# Editing a minibinder against a DUF3617 family protein

The target was a DUF3617 family protein from Pseudocitrobacter faecalis, and the starting design was a 64-residue helical minibinder.

Target sequence: MKRVKLAAILAFTLAGSHSAMALDIQPGEWVTDHNGKTKVTCYDAAAIKHLKEMKKGKKIKAGKCVTDIKDNSSTHQNTETYCKTPDKEFLIAMDMTKTSETEVKIKVKMDITLDGKTSSAEEEMVQKFVSAQCTAPSKSTAK

Starting design: MDELEKLVDKLKDEIGSDDEDGRVMYKMLRQMVDFYRQGKLDPEELEEMLIVLYAAYNQIFSSR

Folding the sequences together gives this model.
Amino acid sequence: MKRVKLAAILAFTLAGSHSAMALDIQPGEWVTDHNGKTKVTCYDAAAIKHLKEMKKGKKIKAGKCVTDIKDNSSTHQNTETYCKTPDKEFLIAMDMTKTSETEVKIKVKMDITLDGKTSSAEEEMVQKFVSAQCTAPSKSTAK
Amino acid sequence: MDELEKLVDKLKDEIGSDDEDGRVMYKMLRQMVDFYRQGKLDPEELEEMLIVLYAAYNQIFSSR
Repeated sequence: MKRVKLAAILAFTLAGSHSAMALDIQPGEWVTDHNGKTKVTCYDAAAIKHLKEMKKGKKIKAGKCVTDIKDNSSTHQNTETYCKTPDKEFLIAMDMTKTSETEVKIKVKMDITLDGKTSSAEEEMVQKFVSAQCTAPSKSTAK
Repeated sequence: MDELEKLVDKLKDEIGSDDEDGRVMYKMLRQMVDFYRQGKLDPEELEEMLIVLYAAYNQIFSSR
């Protein structure tokens, strides 16, 4: 009877675990349309790796600020970053929703609370996939 | 103090108002600076808020 093989079989079953759900952005060149202007964004391998590391429920601390990963599934990512002192608060919430294999909607909301009063701003943008290879678009005149 | 002004200038250049990308983020940057000039934020608070704003900008536009 080989108990070591049973332990190896159990370890093998763990290899099929893909429970680390993350926003599934196709690597490559994307463009963001904002007020009739476009900006090129490259989702490279490092950016994709970063998205996969943002597990739901994780809190990432940086100084007095904390980033809370509220959701990260194949079609949706929601994060909140907050910086708090005894009398002041800054919040930025970012929501990324994959509306198709080639389109991501991004919502950004920012709140600053001072003297018990909150000032807010928000923006919505759409990113669209262009190609699997990022070109080096530095200036629009080079087209 | 000088380092904080360098950070503000860097972010104004990076986020930019004239290309209209990240335009709401540029308005938020100006509001933070205005609060600082009004004495409603100290230098450390402004710097922390600017770092967070810049990280959000970079996530959207993949700037490194």

The binder laid its second and third helices across the target's strands. Binder M25, M28, M32, M49, V52 and L53 covered a hydrophobic surface that included target F90, I92, V108 and M110. At the margins, binder E45 formed a salt bridge with target K88, and binder Y57 hydrogen-bonded to target K39.

Nothing was measured in a lab: every structure and effect here was computed. Each design was compared with the template, the best design up to that point. Edits always refer to binder residues.

## 1. D19->N

Introducing D19->N brought a decline in predicted binding. Loop residue D19 had only grazed target K37, yet the variant could not be placed reliably on the target. The lost negative charge may have mattered near that lysine, but so faint a contact explains little.

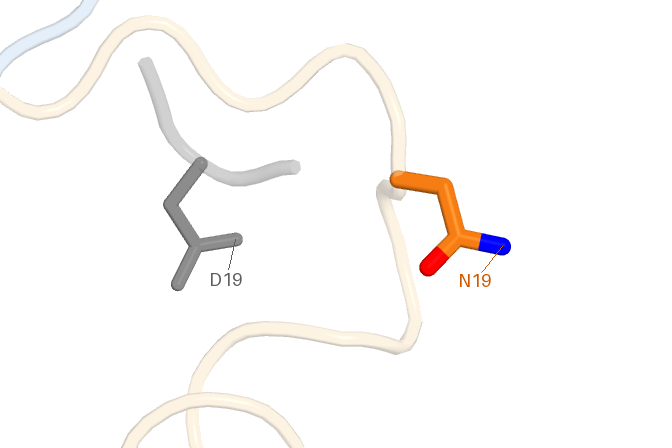
D19->N overlaid on the earlier pose, with the old side chain gray, the new one orange and no target residue (otherwise blue) near enough to draw. Throughout, dashed lines are the polar contacts of just the one model drawn; only those that persist from model to model count as bonds in the text.

## 2. F35->L

Introduced into the binder, F35->L compromised the predicted affinity. In helix 2, F35 had rested against target I112 and L114, whereas the leucine variant had no dependable pose. Leucine is also hydrophobic, but may have lacked the ring's reach and broad surface.

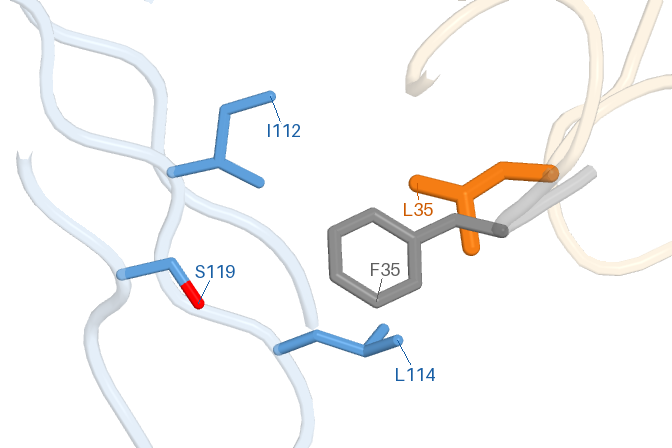
F35->L with target I112, L114 and S119.

## 3. S62->P

The design with S62->P was predicted to bind far more strongly than the template, and replaced it. In the C-terminal tail, serine had merely brushed target T41 and C42. Proline nestled against target Y43 and A47, while binder I60 gained a backbone hydrogen bond to target Y43. The ring probably both stiffened the tail and supplied nonpolar surface.

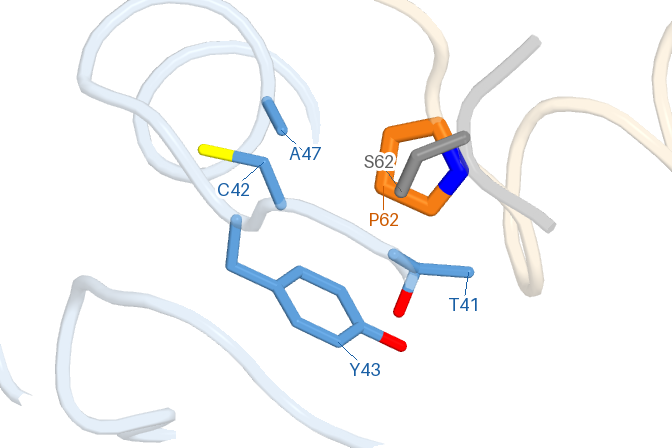
S62->P with target T41, C42, Y43 and A47.

## 4. S63->N

Adding S63->N improved predicted binding, and the edit was carried forward. Serine had hardly reached target D44. Asparagine hydrogen-bonded to that residue and to the backbone of target C42, so its longer amide side chain likely fastened the tail more securely.

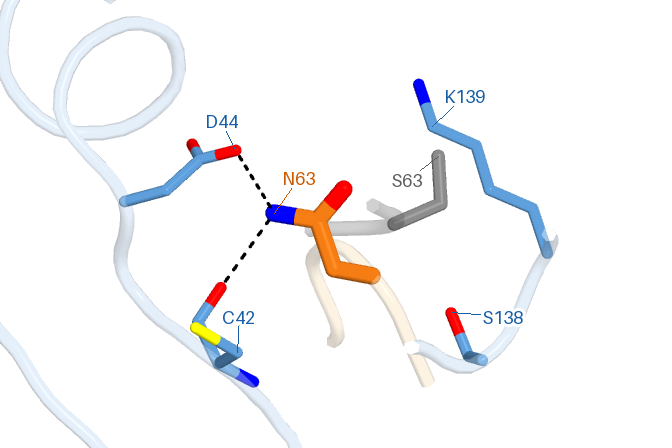
S63->N with target C42, D44, S138 and K139.

## 5. D21->M, M25->F and I60->V

Together, D21->M, M25->F and I60->V raised the predicted affinity, and all three entered the template. In helix 2, D21 had made no lasting contact, but methionine lay against target V108, E123, E124 and M125. F25 kept methionine's partners, target V108 and M110. In helix 3, V60 lost target M96 but retained target M94, I106 and M125. Binder D19 also gained a salt bridge to target K39. Replacing an acid near target glutamates with a nonpolar chain plausibly helped, though no edit was tested alone.

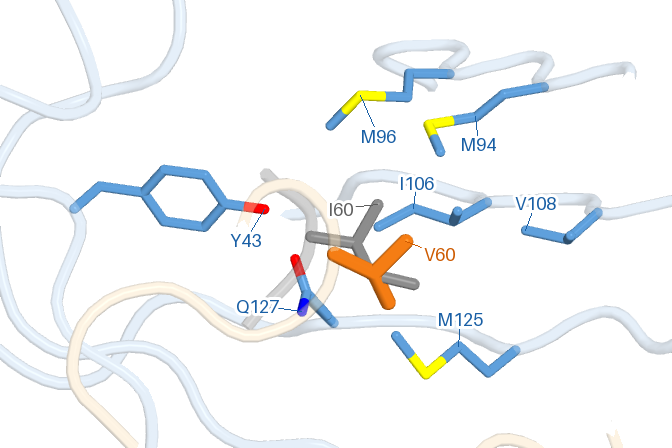
I60->V with target residues including M94, M96, I106 and M125.

## 6. E20->T, M32->W and V60->W

The design combining E20->T, M32->W and V60->W was predicted to bind far more weakly than the template. T20 gave up glutamate's contacts with target H34 and E123. W32 added target I112 to its existing partner, target F90, and W60 extended to target V108 and E123. The bulky rings may have shifted the binder, since its D19 lost the salt bridge, but this design could not apportion the blame.

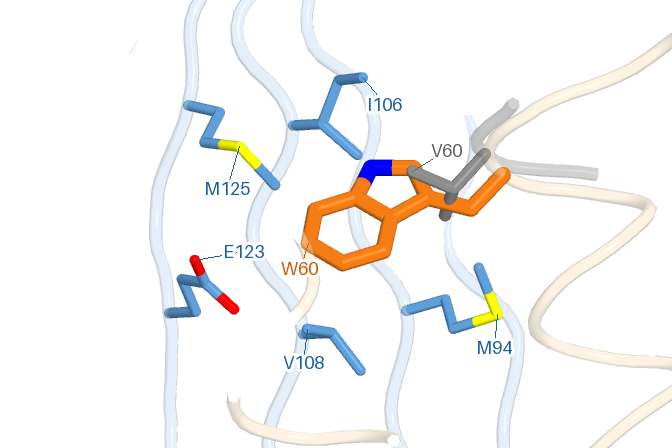
V60->W with target M94, I106, V108, E123 and M125.

## 7. I51->D

Introducing I51->D produced essentially no shift in predicted binding, and the template stayed. Neither residue at this helix 3 position touched the target consistently, which probably explains why so drastic a change in chemistry was tolerated.

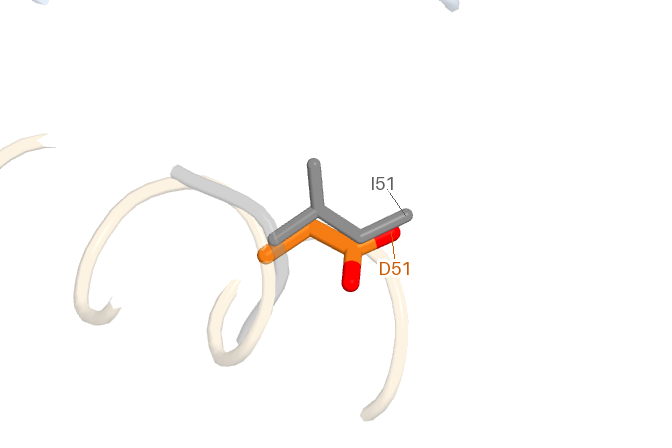
I51->D, with no target residue close enough to draw.

## 8. K40->I

With K40->I, the predicted affinity was compromised. Both side chains at this loop position leaned on target L114, so extra hydrophobicity brought no new partner. Farther away, binder D18 lost its backbone hydrogen bond to target K37, and binder D19 its salt bridge. The local contacts did not explain the decline.

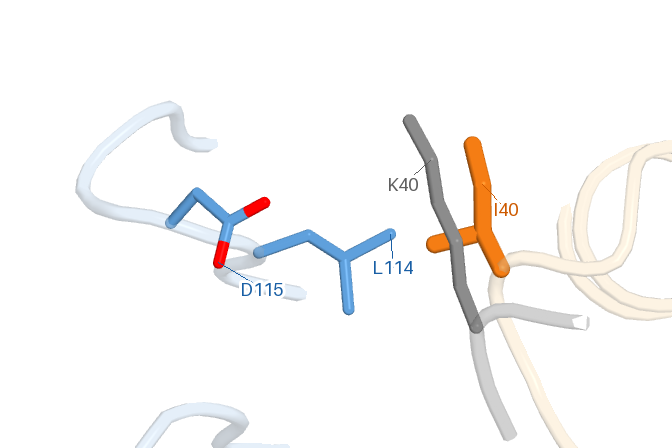
K40->I with target L114 and D115.

## 9. Y57->A

The Y57->A design was predicted to bind more weakly than the template. Tyrosine had reached from helix 3 to hydrogen-bond with target K39, while alanine made no stable contact. The backbones of binder I15 and G16 picked up that lysine, apparently without compensating.

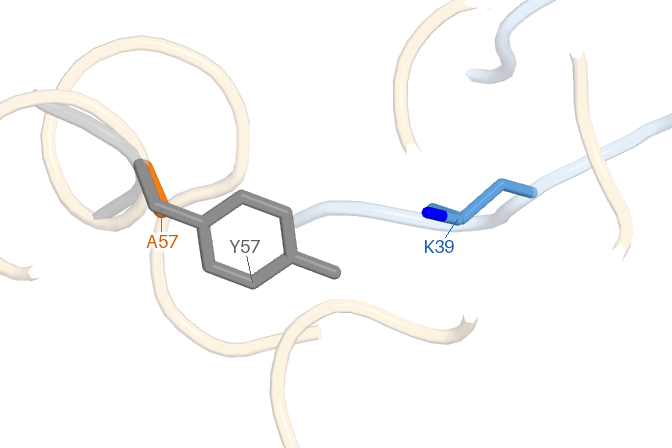
Y57->A with target K39.

## 10. V24->I, L53->M and Y57->R

Introducing V24->I, L53->M and Y57->R led to a decline in predicted binding. I24 spread onto target V108 and M110, and M53 added target F90, but R57 lost the hydrogen bond to target K39. Arginine is a poor partner for lysine and may have offset the extra packing, although these effects were not separated.

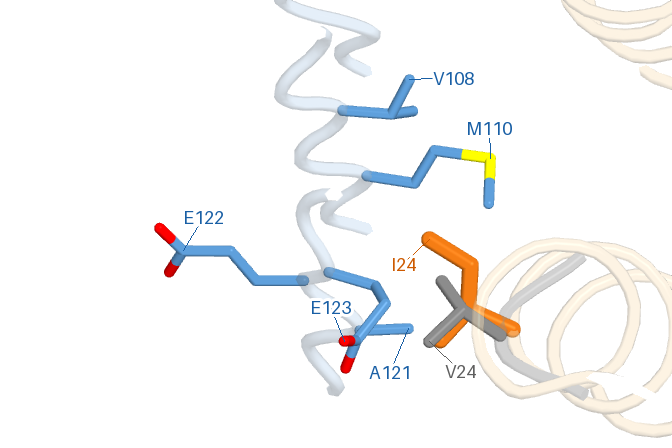
V24->I with target V108, M110, A121, E122 and E123.

## 11. Y57->D

Introduced alone, Y57->D lowered the predicted affinity. Aspartate could in principle pair with target K39, but it formed no persistent contact. Every replacement had now lost this hydrogen bond, suggesting that tyrosine's combination of length and a hydroxyl tip mattered more than charge.

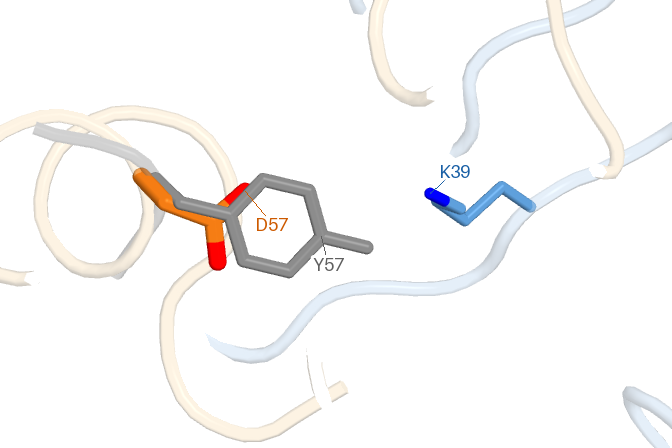
Y57->D with target K39.

## 12. D19->E

The D19->E design was predicted to bind about as strongly as the template, and was not adopted. Glutamate dropped the salt bridge to target K39, but neighboring binder D18 took it over. Unlike the earlier asparagine, it preserved the loop's negative charge, which may have mattered more than the exact pairing.

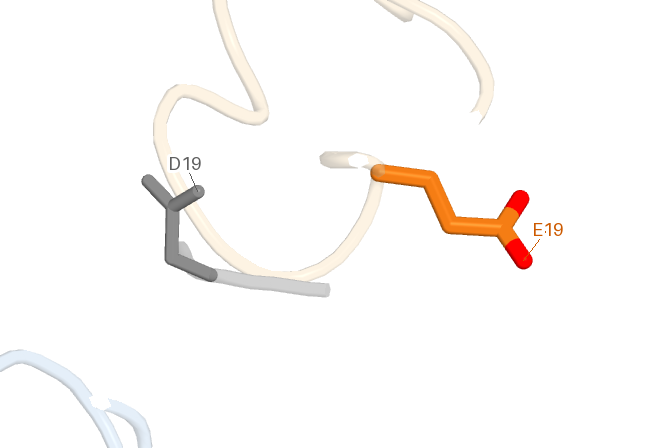
D19->E with the old binder overlaid on the new pose and no target residue near enough to draw.

## 13. F25->E, L53->V and F61->L

Introducing F25->E, L53->V and F61->L caused a large decline in predicted binding, leaving no trustworthy pose. F25 and L53 had both covered target M110, and F61 had lain against target K39, T41 and M125. Placing a charge on a hydrophobic surface while shrinking two other side chains probably undermined the interface, though the individual costs remained unknown.

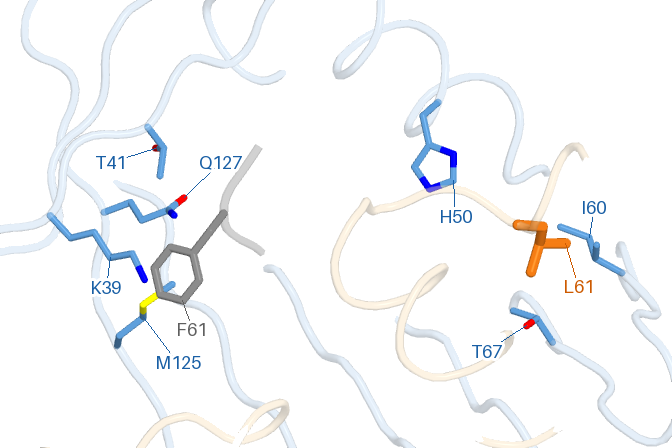
F61->L overlaid on the earlier pose, with target residues including K39, T41 and M125.

## 14. F35->Y

With F35->Y, the predicted affinity was conserved, and the template kept phenylalanine. Tyrosine maintained the contacts with target I112 and L114. Alongside the leucine result, this suggested a preference for an aromatic ring, with room for a hydroxyl.

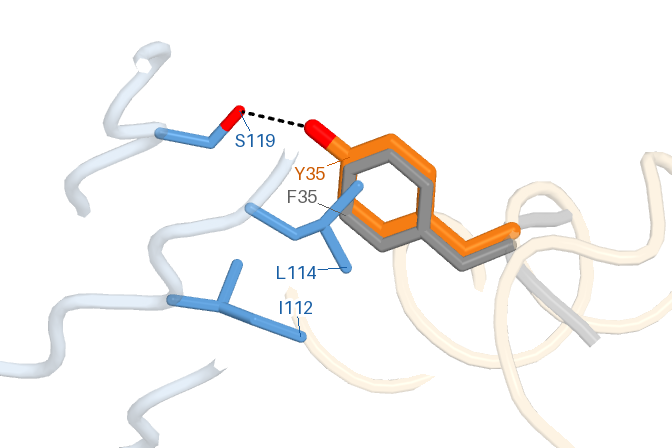
F35->Y with target I112, L114 and S119.

## 15. Q59->H

The Q59->H design roughly matched the template in predicted binding and was not retained. Histidine at this helix 3 position kept the hydrogen bond to target Q77 and the packing against target M54 and M94. It lost target H50, L51 and M96, contacts that seemed dispensable.

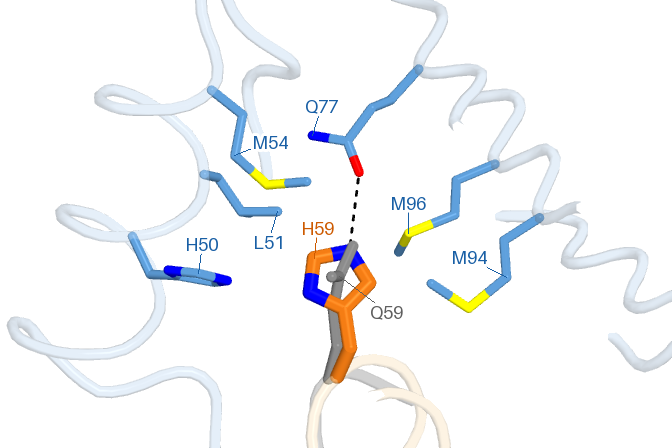
Q59->H with target H50, L51, M54, Q77, M94 and M96.

## 16. D18->S

Introducing D18->S left predicted binding about level, so the template was unchanged. D18 had bonded to target K37 through its backbone, and serine only skimmed that residue. This loop contact apparently contributed little.

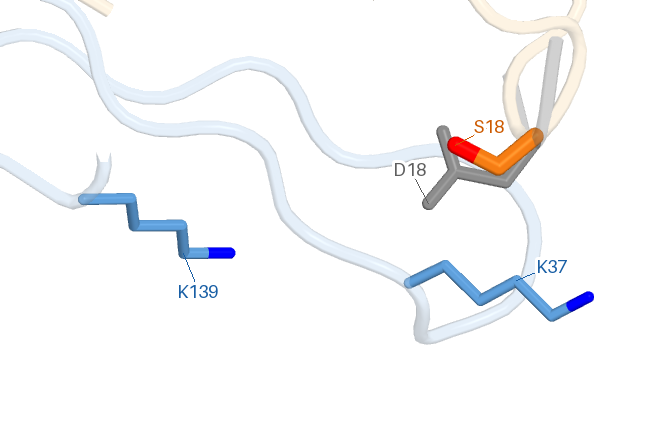
D18->S with target K37 and K139.

## 17. Q59->K

Introduced into the binder, Q59->K conserved the predicted affinity and was not carried forward. Lysine lost target H50, among other partners, but hydrogen-bonded to target Q77 and T79. Like glutamine and histidine, it engaged both target Q77 and M94, perhaps all this position required.

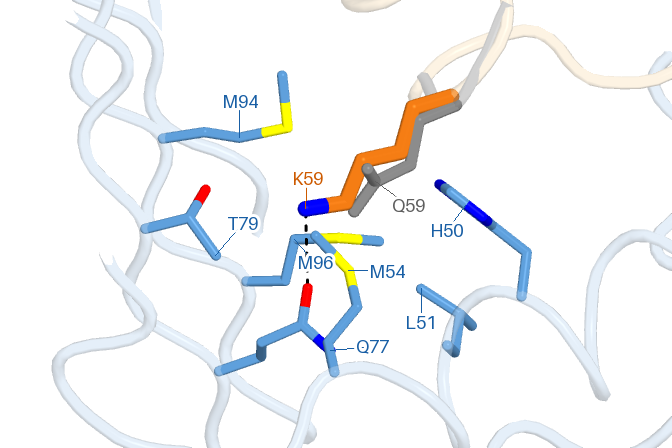
Q59->K with target residues including H50, Q77, T79 and M94.

## 18. V60->W

The design carrying only V60->W was predicted to bind far more weakly than the template. Tryptophan kept valine's partners and reached target K107, V108, E123 and E124, but binder D18 and D19 lost their bonds to target K37 and K39. The ring was probably too large to fit without displacing the binder. This edit alone could have accounted for the drop in design 6.

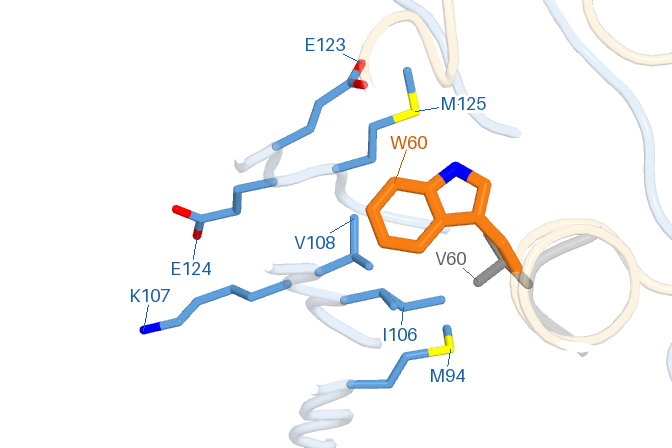
V60->W with target residues including M94, I106, V108, E123 and M125.

## 19. P62->R

Introducing P62->R brought a large decline in predicted binding. Arginine still touched target T41, C42, Y43 and A47, but the backbone-to-backbone hydrogen bond with target C42 disappeared. Since serine had also been much poorer here, proline's advantage likely lay in shaping the tail.

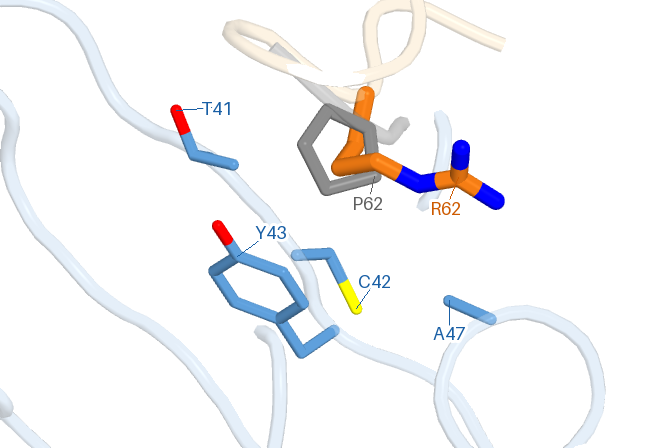
P62->R with target T41, C42, Y43 and A47.

## The final design

The best design was the fifth, which carried D21->M, M25->F, I60->V, S62->P and S63->N. Its modelled interface was confident, and its predicted binding was far better than that of the starting design.

Final design: MDELEKLVDKLKDEIGSDDEMGRVFYKMLRQMVDFYRQGKLDPEELEEMLIVLYAAYNQVFPNR

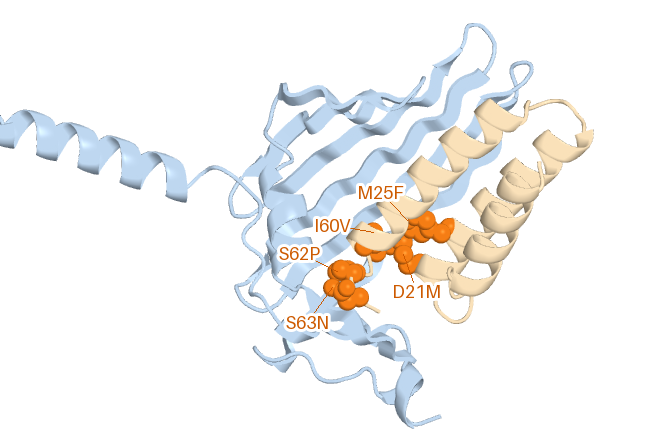
The final complex, with the target pale blue, the binder pale orange and the side chains changed from the start as orange spheres.

## What this target wants from a binder

The predictions favored nonpolar coverage of the target's strands by binder M21, V24, F25, M28, M32, M49, V52 and L53, although none of these was tested individually. They favored an aromatic ring at binder position 35, against target I112 and L114, and a compact aliphatic residue at 60, against target M94, I106 and M125.

At the edges, they favored binder Y57 reaching target K39, an acid at binder position 19, and a tail anchored by binder P62 and N63 along target T41 to D44. Binder positions 18, 51 and 59 tolerated the substitutions tried.

The predictions argued against tryptophan at 60, isoleucine at 40, replacing Y57 or P62 and, less certainly, adding charge to the hydrophobic face or shrinking its side chains. Touching more of the target did not by itself improve predicted binding.